Researcher: An arginine on the target's first helix lies close to an arginine of the binder, despite their shared charge. The target is an archaeal polymerase nucleotidyl transferase domain-containing protein, and the design is a 63-residue minibinder.

Target sequence: MSSAEFLVKEARRRAEVFRNLRHYLERLADVIARLDPSAEVYLFGSVAENRHLLSSDIDILVVSEKKPGEVLAELWRKGFGDPFEVHVVAADALEDYRRRTTLVKINQPAEGK

Starting design: SSELEEFKRIISKRFRWAKKNGDKKAFKSASRLVYARIIFLLGQGKPDDAYELAEHVARLMAE

In silico complex, binder last:
């Protein structure tokens, strides 16, 4: 596969994620729930505000007491690299995010929360 | 086209700046703009332009 063909293939894969965004967000939330059932998962940024472009990233906030590296590695292993941008914080950092941006919770409320 | 050549000029500056400054976020952001433009060109029925852009960017990444 030429380098140009690889770039076109990556562009198509990225577009497919945006076309099926609900499916990928549900799967991401499921991965996190299995790793840490008490975690909260939020969407933020341009996607959460419904002003995104195909050039956007998909901003995810994971609120968990697990080490960020553990969470990020598991998401990467499950296929949640580009276009996802994942931030892992402890509960005490959540309010800083709430002040700066709109958070849309994407994990199920019945899991405690 | 002149629109394609202008985009190629803009994207070249962004990749070279990101590379010069070691700015991984800027490199990623520039890549995302290229992917979106490729899909836009394919959607317009301009596959030759989409591949021309992809070849241009591939050469930039190899510099």
């Amino acid at each position: 596969m030429s380098s140009a063909e690889f770039l076109v293939k990556e562009a198509r894969r990225r577009a497919e994620v945006f076309r099926n965004l609900r499916h990928y967000l549900e799967r991401l939330a499921d991965v996190i729930a299995r790793l840490d059932p008490s975690a909260e998962v939020y969407l933020f940024g341009s996607v959460a505000e419904n002003r995104h472009l195909l050039s956007s990233d998909i901003d995810i906030l994971v609120v968990s007491e697990k080490k960020p590296g553990e969470v990020l590695a598991e998401l990467w292993r499950k296929g949640f690299g580009d276009p996802f941008e994942v931030h892992v914080v402890a509960a005490d950092a959540l309010e800083d995010y709430r002040r700066r941006t709109t958070l849309v919770k994407i994990n199920q409320p019945a899991e405690g929360k | 086209s002149s629109e394609l050549e202008e985009f190629k000029r803009i994207i070249s500056k962004r990749f070279r700046w990101a590379k010069k400054n070691g700015d991984k976020k800027a490199f990623k952001s520039a890549s995302r703009l290229v992917y979106a433009r490729i899909i836009f060109l394919l959607g317009q029925g301009k596959p030759d332009d989409a591949y021309e852009l992809a070849e241009h960017v591939a050469r930039l990444m190899a510099e």

Modeller: Those are target Arg14 and binder Arg32, at an interface made by the binder's helices 2 and 3. Every structure and binding effect here is computed, not measured. Each trial is compared with the baseline, the best design so far.

Researcher: Does I38Q+Y51H make a better or a worse binder?

Modeller: A far worse one, by prediction. Binder Ile38 rests against target Val8 and Ala11, and binder Tyr51 against target Glu5 and Val8. The variant cannot be placed reliably. More polar side chains may suit this largely hydrophobic patch poorly.

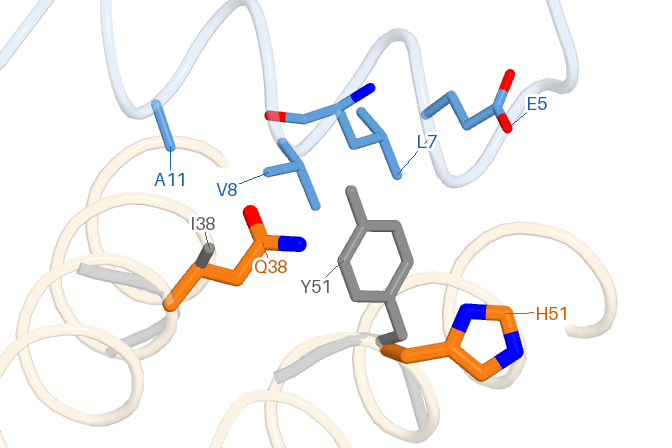
I38Q+Y51H is overlaid on the earlier pose, with old side chains gray, new ones orange, and target Glu5, Leu7, Val8 and Ala11 blue. These views use one predicted model apiece and draw its polar contacts as dashes; the description keeps to bonds found in a majority of the models.

Researcher: Would Y35R+A36M help or hurt the interaction?

Modeller: It is predicted to hurt greatly. Binder Tyr35 covers target Leu7, Glu10, Ala11 and Arg14, while binder Ala36 meets the target loop at Leu54 and Ser55. No dependable complex emerges, perhaps through losing the ring or crowding the loop.

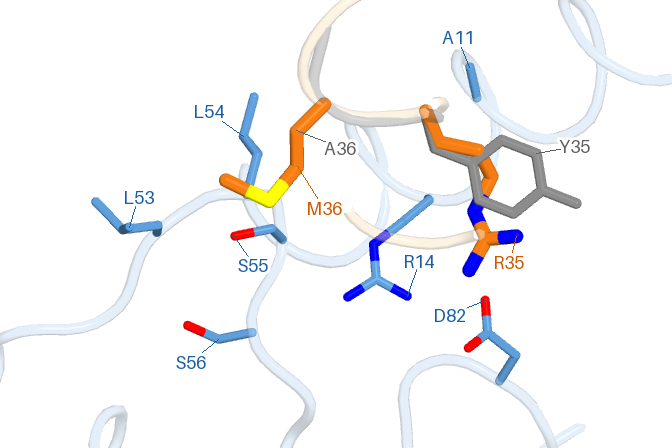
Y35R+A36M is overlaid on the earlier pose near target Ala11, Arg14, Leu54 and Ser55.

Researcher: Is A50V a poorer binder than the baseline?

Modeller: Yes, predicted binding is poorer. Binder Ala50, in helix 3, has no steady target contact, and the variant's placement is uncertain, so contacts offer no explanation.

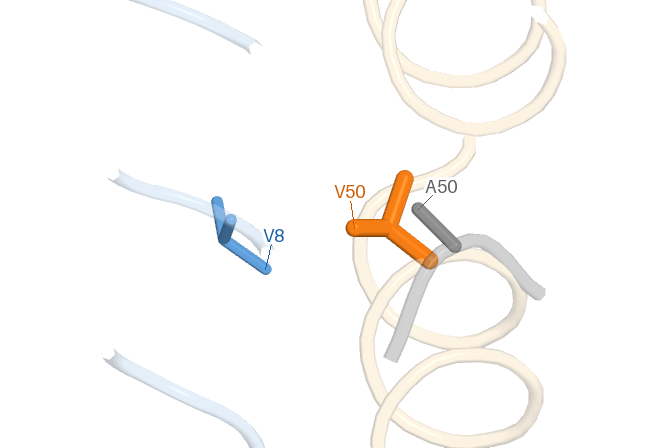
A50V is shown with target Val8.

Researcher: Might Y35W+L42R be expected to bind more poorly?

Modeller: Yes, far poorer binding is expected, with no trustworthy pose. Tryptophan may not fit where binder Tyr35 sits. Binder Leu42 lies against target Arg12, which could repel an arginine.

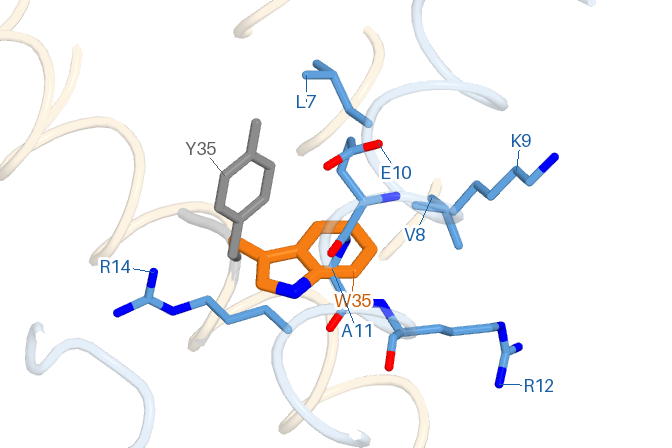
Y35W is overlaid on the earlier pose near target Leu7, Glu10, Ala11 and Arg14.

Researcher: Is the binder better or worse with S29R+R32K?

Modeller: Better in the predictions, so this becomes the baseline. In helix 2, binder Arg32 forms salt bridges with target Asp57 and Asp82. Lysine keeps only the first and remains near target Arg14. Binder position 29 makes no steady contact either way, leaving the gain unexplained.

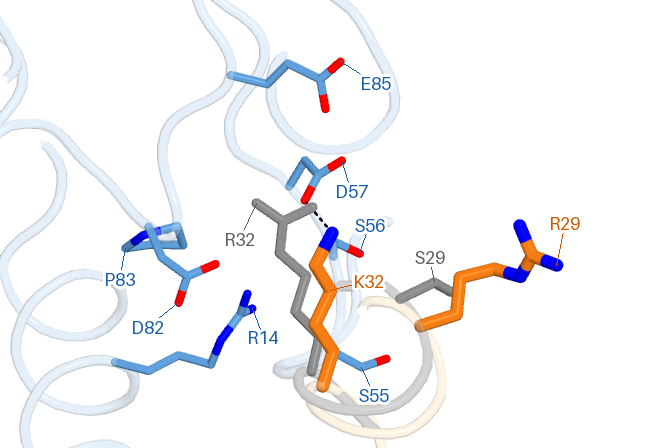
S29R+R32K is shown with target Arg14, Ser55, Asp57 and Asp82.

Researcher: Would L42V+Y51L help or hurt?

Modeller: Hurt badly, as modelled. In this baseline, binder Leu42 only grazes target Val8 and Arg12, while binder Tyr51 lies against target Glu5 and Val8. The variant has no reliable placement. Losing the ring may matter, but neither mutation is tested alone.

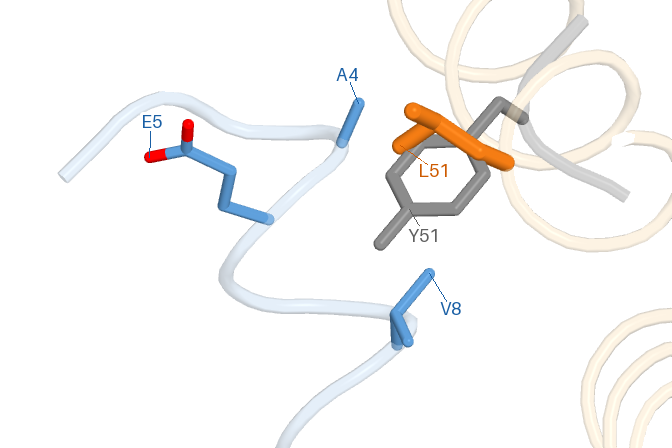
Y51L is shown with target Ala4, Glu5 and Val8.

Researcher: Is I39V+A54S a poorer binder than the baseline?

Modeller: Yes, much poorer by prediction. Binder Ile39 nestles among target Ala11, Arg12, Ala15 and Leu54, and binder Ala54 touches target Ala4. The new pose is uncertain, but shortening one side chain and making the other polar could weaken hydrophobic packing.

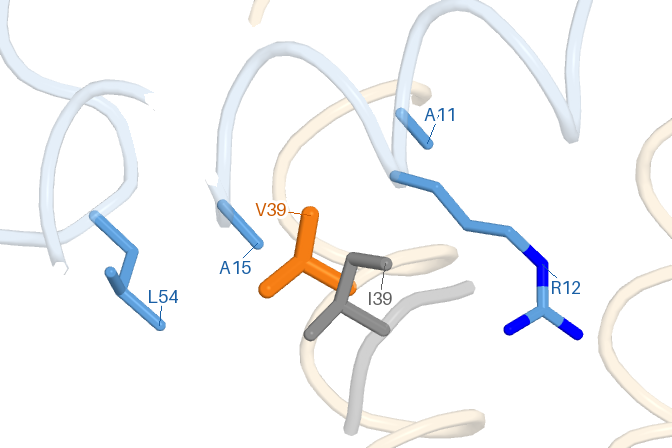
I39V is shown with target Ala11, Arg12, Ala15 and Leu54.

Researcher: Might L42E+M61R bind more poorly?

Modeller: No, it is expected to bind better, and both mutations join the baseline. Binder Glu42 replaces a glancing contact with a salt bridge to target Arg12, whereas binder Arg61 only brushes target Leu7, where methionine packs. Binder Tyr51 gains a hydrogen bond to target Ser2 and contact with Ala4, though it and binder Ile38 leave target Val8. The charge pairing plausibly helps, but is not isolated.

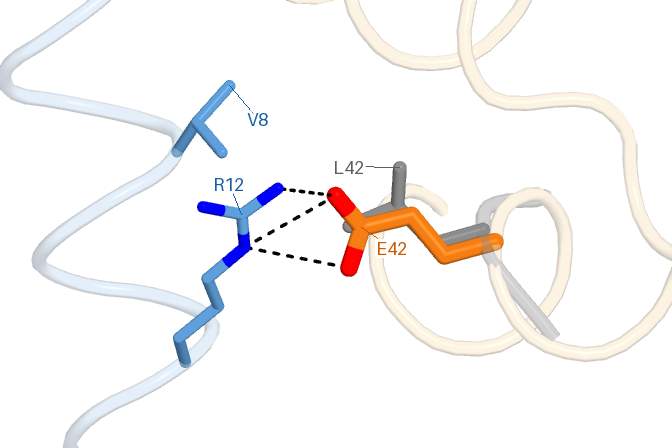
L42E is shown with target Val8 and Arg12.

Researcher: Does E6R+D23S make a better or a worse binder?

Modeller: Neither, as predicted binding stays comparable, and the baseline stands. Binder positions 6, in helix 1, and 23, in a loop, have no lasting target contact before or after.

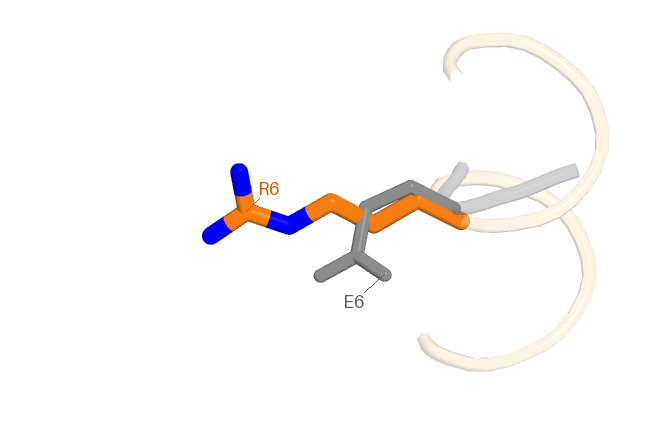
E6R is shown with no target residue close enough to draw.

Researcher: Would R37Q help or hurt?

Modeller: Neither, really, by prediction. Although binder position 37 is on helix 2, neither arginine nor glutamine steadily engages the target.

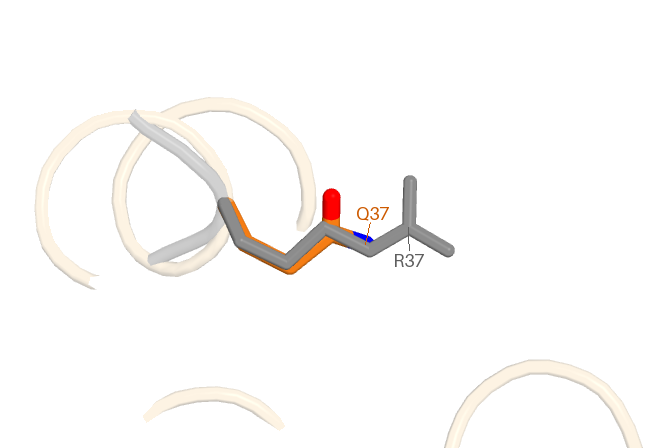
R37Q is shown with no target residue within drawing range.

Researcher: Is Y35I+I38V a poorer binder than the baseline?

Modeller: Yes, computed binding is far poorer, and no convincing pose remains. Binder Tyr35 spans target Leu7 to Arg14, and binder Ile38 meets target Ala11. Smaller replacements may leave that helix face poorly covered.

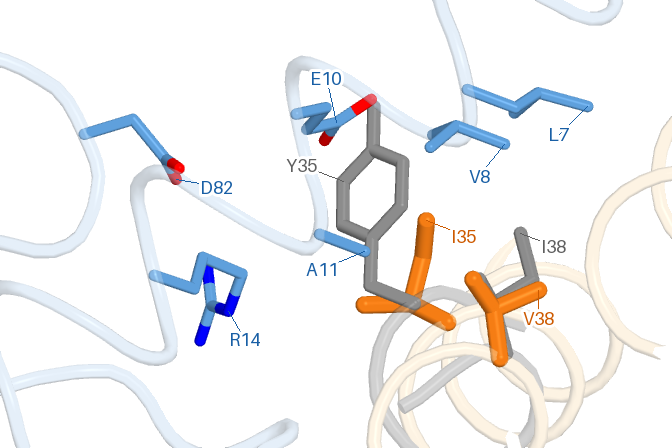
Y35I+I38V is shown with target Leu7, Glu10, Ala11 and Arg14.

Researcher: Might I39E+R61M bind more poorly?

Modeller: Yes, poorer binding is expected. Binder Glu39 keeps target Ala15 and Leu54 and gains a salt bridge to Arg19, but loses Ala11 and Arg12. Binder Met61 settles against target Leu7, and binder Ile38 regains target Val8. These gains apparently cannot replace isoleucine's packing.

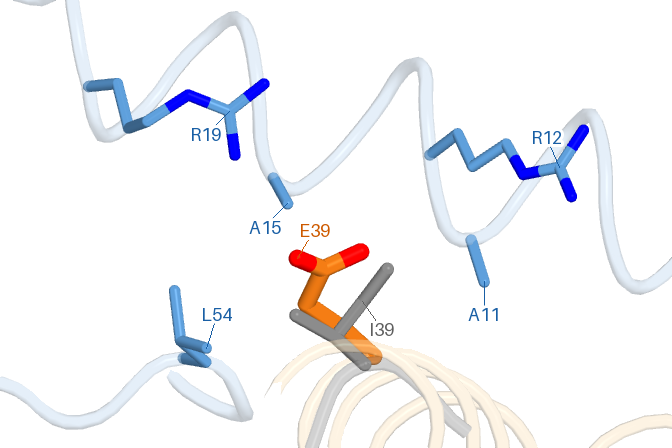
I39E is shown with target Ala11, Arg12, Ala15, Arg19 and Leu54.

Researcher: Is the binder better or worse with A58L?

Modeller: Far worse, the predictions say. Binder Ala58 touches target Ser3, and leucine also reaches Ala4 and Leu7. Binder Ile38 gains target Val8 and binder Ala54 gains target Leu7. However, binder Tyr35 and Val57 lose that leucine, and binder Tyr51 loses target Glu5. The extra bulk seems to displace its neighbours.

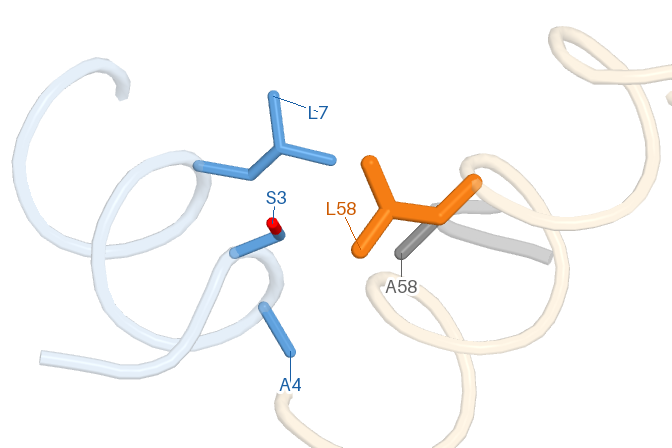
A58L is shown with target Ser3, Ala4 and Leu7.

Researcher: Would D23S alone help or hurt?

Modeller: Neither, as modelled, so it is not kept. This binder loop position makes no steady target contact with either residue, although binder Tyr35 loses target Leu7 in the variant.

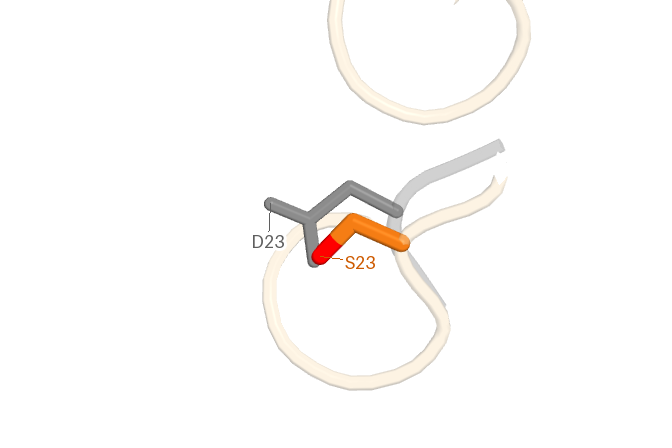
D23S is shown with no target residue near enough to draw.

Researcher: Is S31T a poorer binder than the baseline?

Modeller: No, it is predicted to be better, and it is carried forward. Neither serine nor threonine at this helix 2 position steadily touches the target, so contacts do not explain why.

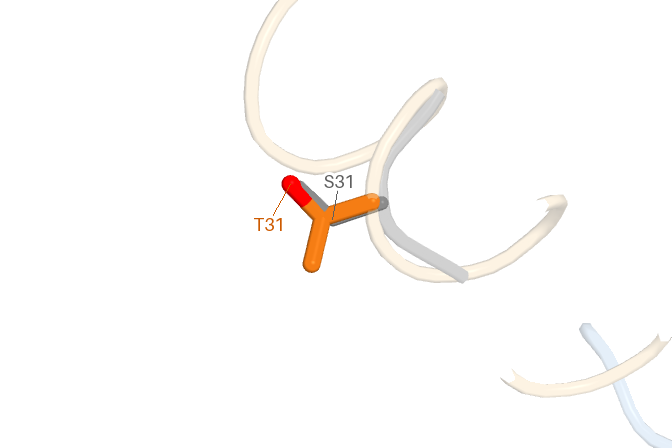
S31T is shown with no target residue in drawing range.

Researcher: Might S12T+K24P bind more poorly?

Modeller: No, similar binding is expected, and the baseline stays. Binder positions 12, in helix 1, and 24, in helix 2, lack steady target contacts in both designs.

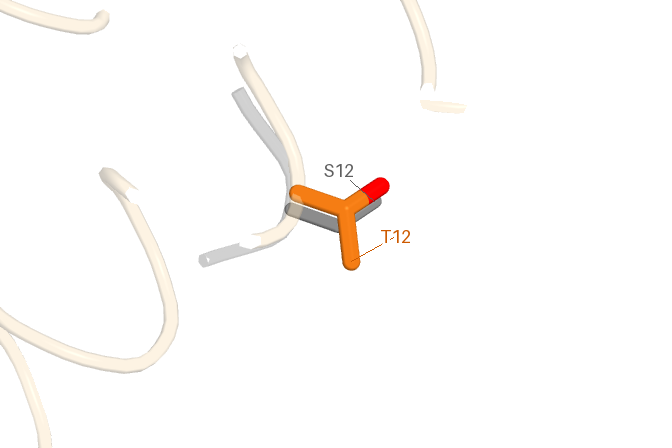
S12T is shown with no target residue close enough to include.

Researcher: Does L33F+A36K make a better or a worse binder?

Modeller: A far worse one, by prediction. Binder Phe33 presses on target Ser55, which leucine only grazes, and binder Lys36 keeps alanine's contacts with target Leu54 and Ser55. Bulk or charge against this loop may be costly, though the contacts alone do not show it.

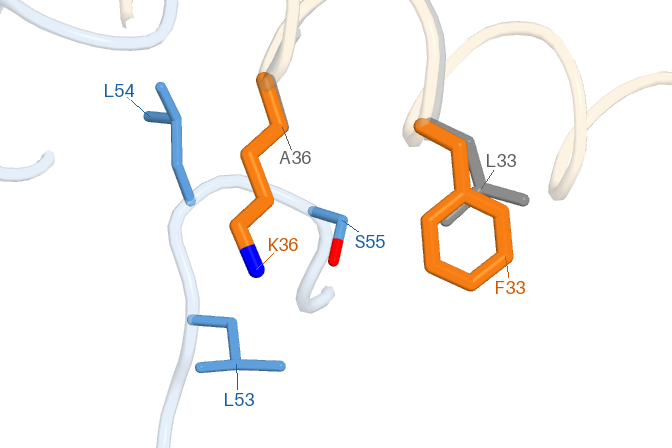
L33F+A36K is shown with target Leu53, Leu54 and Ser55.

Researcher: Which design is best overall?

Modeller: The one carrying S29R+S31T+R32K+L42E+M61R. It is predicted to bind far better than the start, with a confidently modelled interface.

Final design: SSELEEFKRIISKRFRWAKKNGDKKAFKRATKLVYARIIFLEGQGKPDDAYELAEHVARLRAE

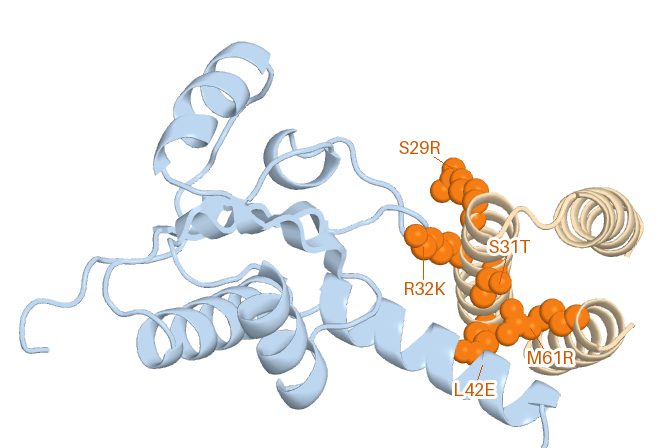
The final complex is shown with the target pale blue, the binder pale orange and side chains differing from the start as orange spheres.

Researcher: What does this target want from a binder?

Modeller: The predictions favor a hydrophobic centre of binder Tyr35, Ile38 and Ile39 against the target helix around Ala11. Charged partners flank it: binder Lys32 for target Asp57, and binder Glu42 for target Arg12. On helix 3, binder Tyr51 hydrogen-bonds to target Ser2, binder Glu55 meets target Ala4, and binder Val57 and Arg61 rest on target Leu7 in the final model.

They also favor small alanines at binder positions 36, 54 and 58, though among these interface positions only 58 is tested alone. The changes to avoid appear to be enlarging those alanines, replacing the two tyrosines, shrinking the isoleucines or making them polar, and placing positive charge opposite target Arg12.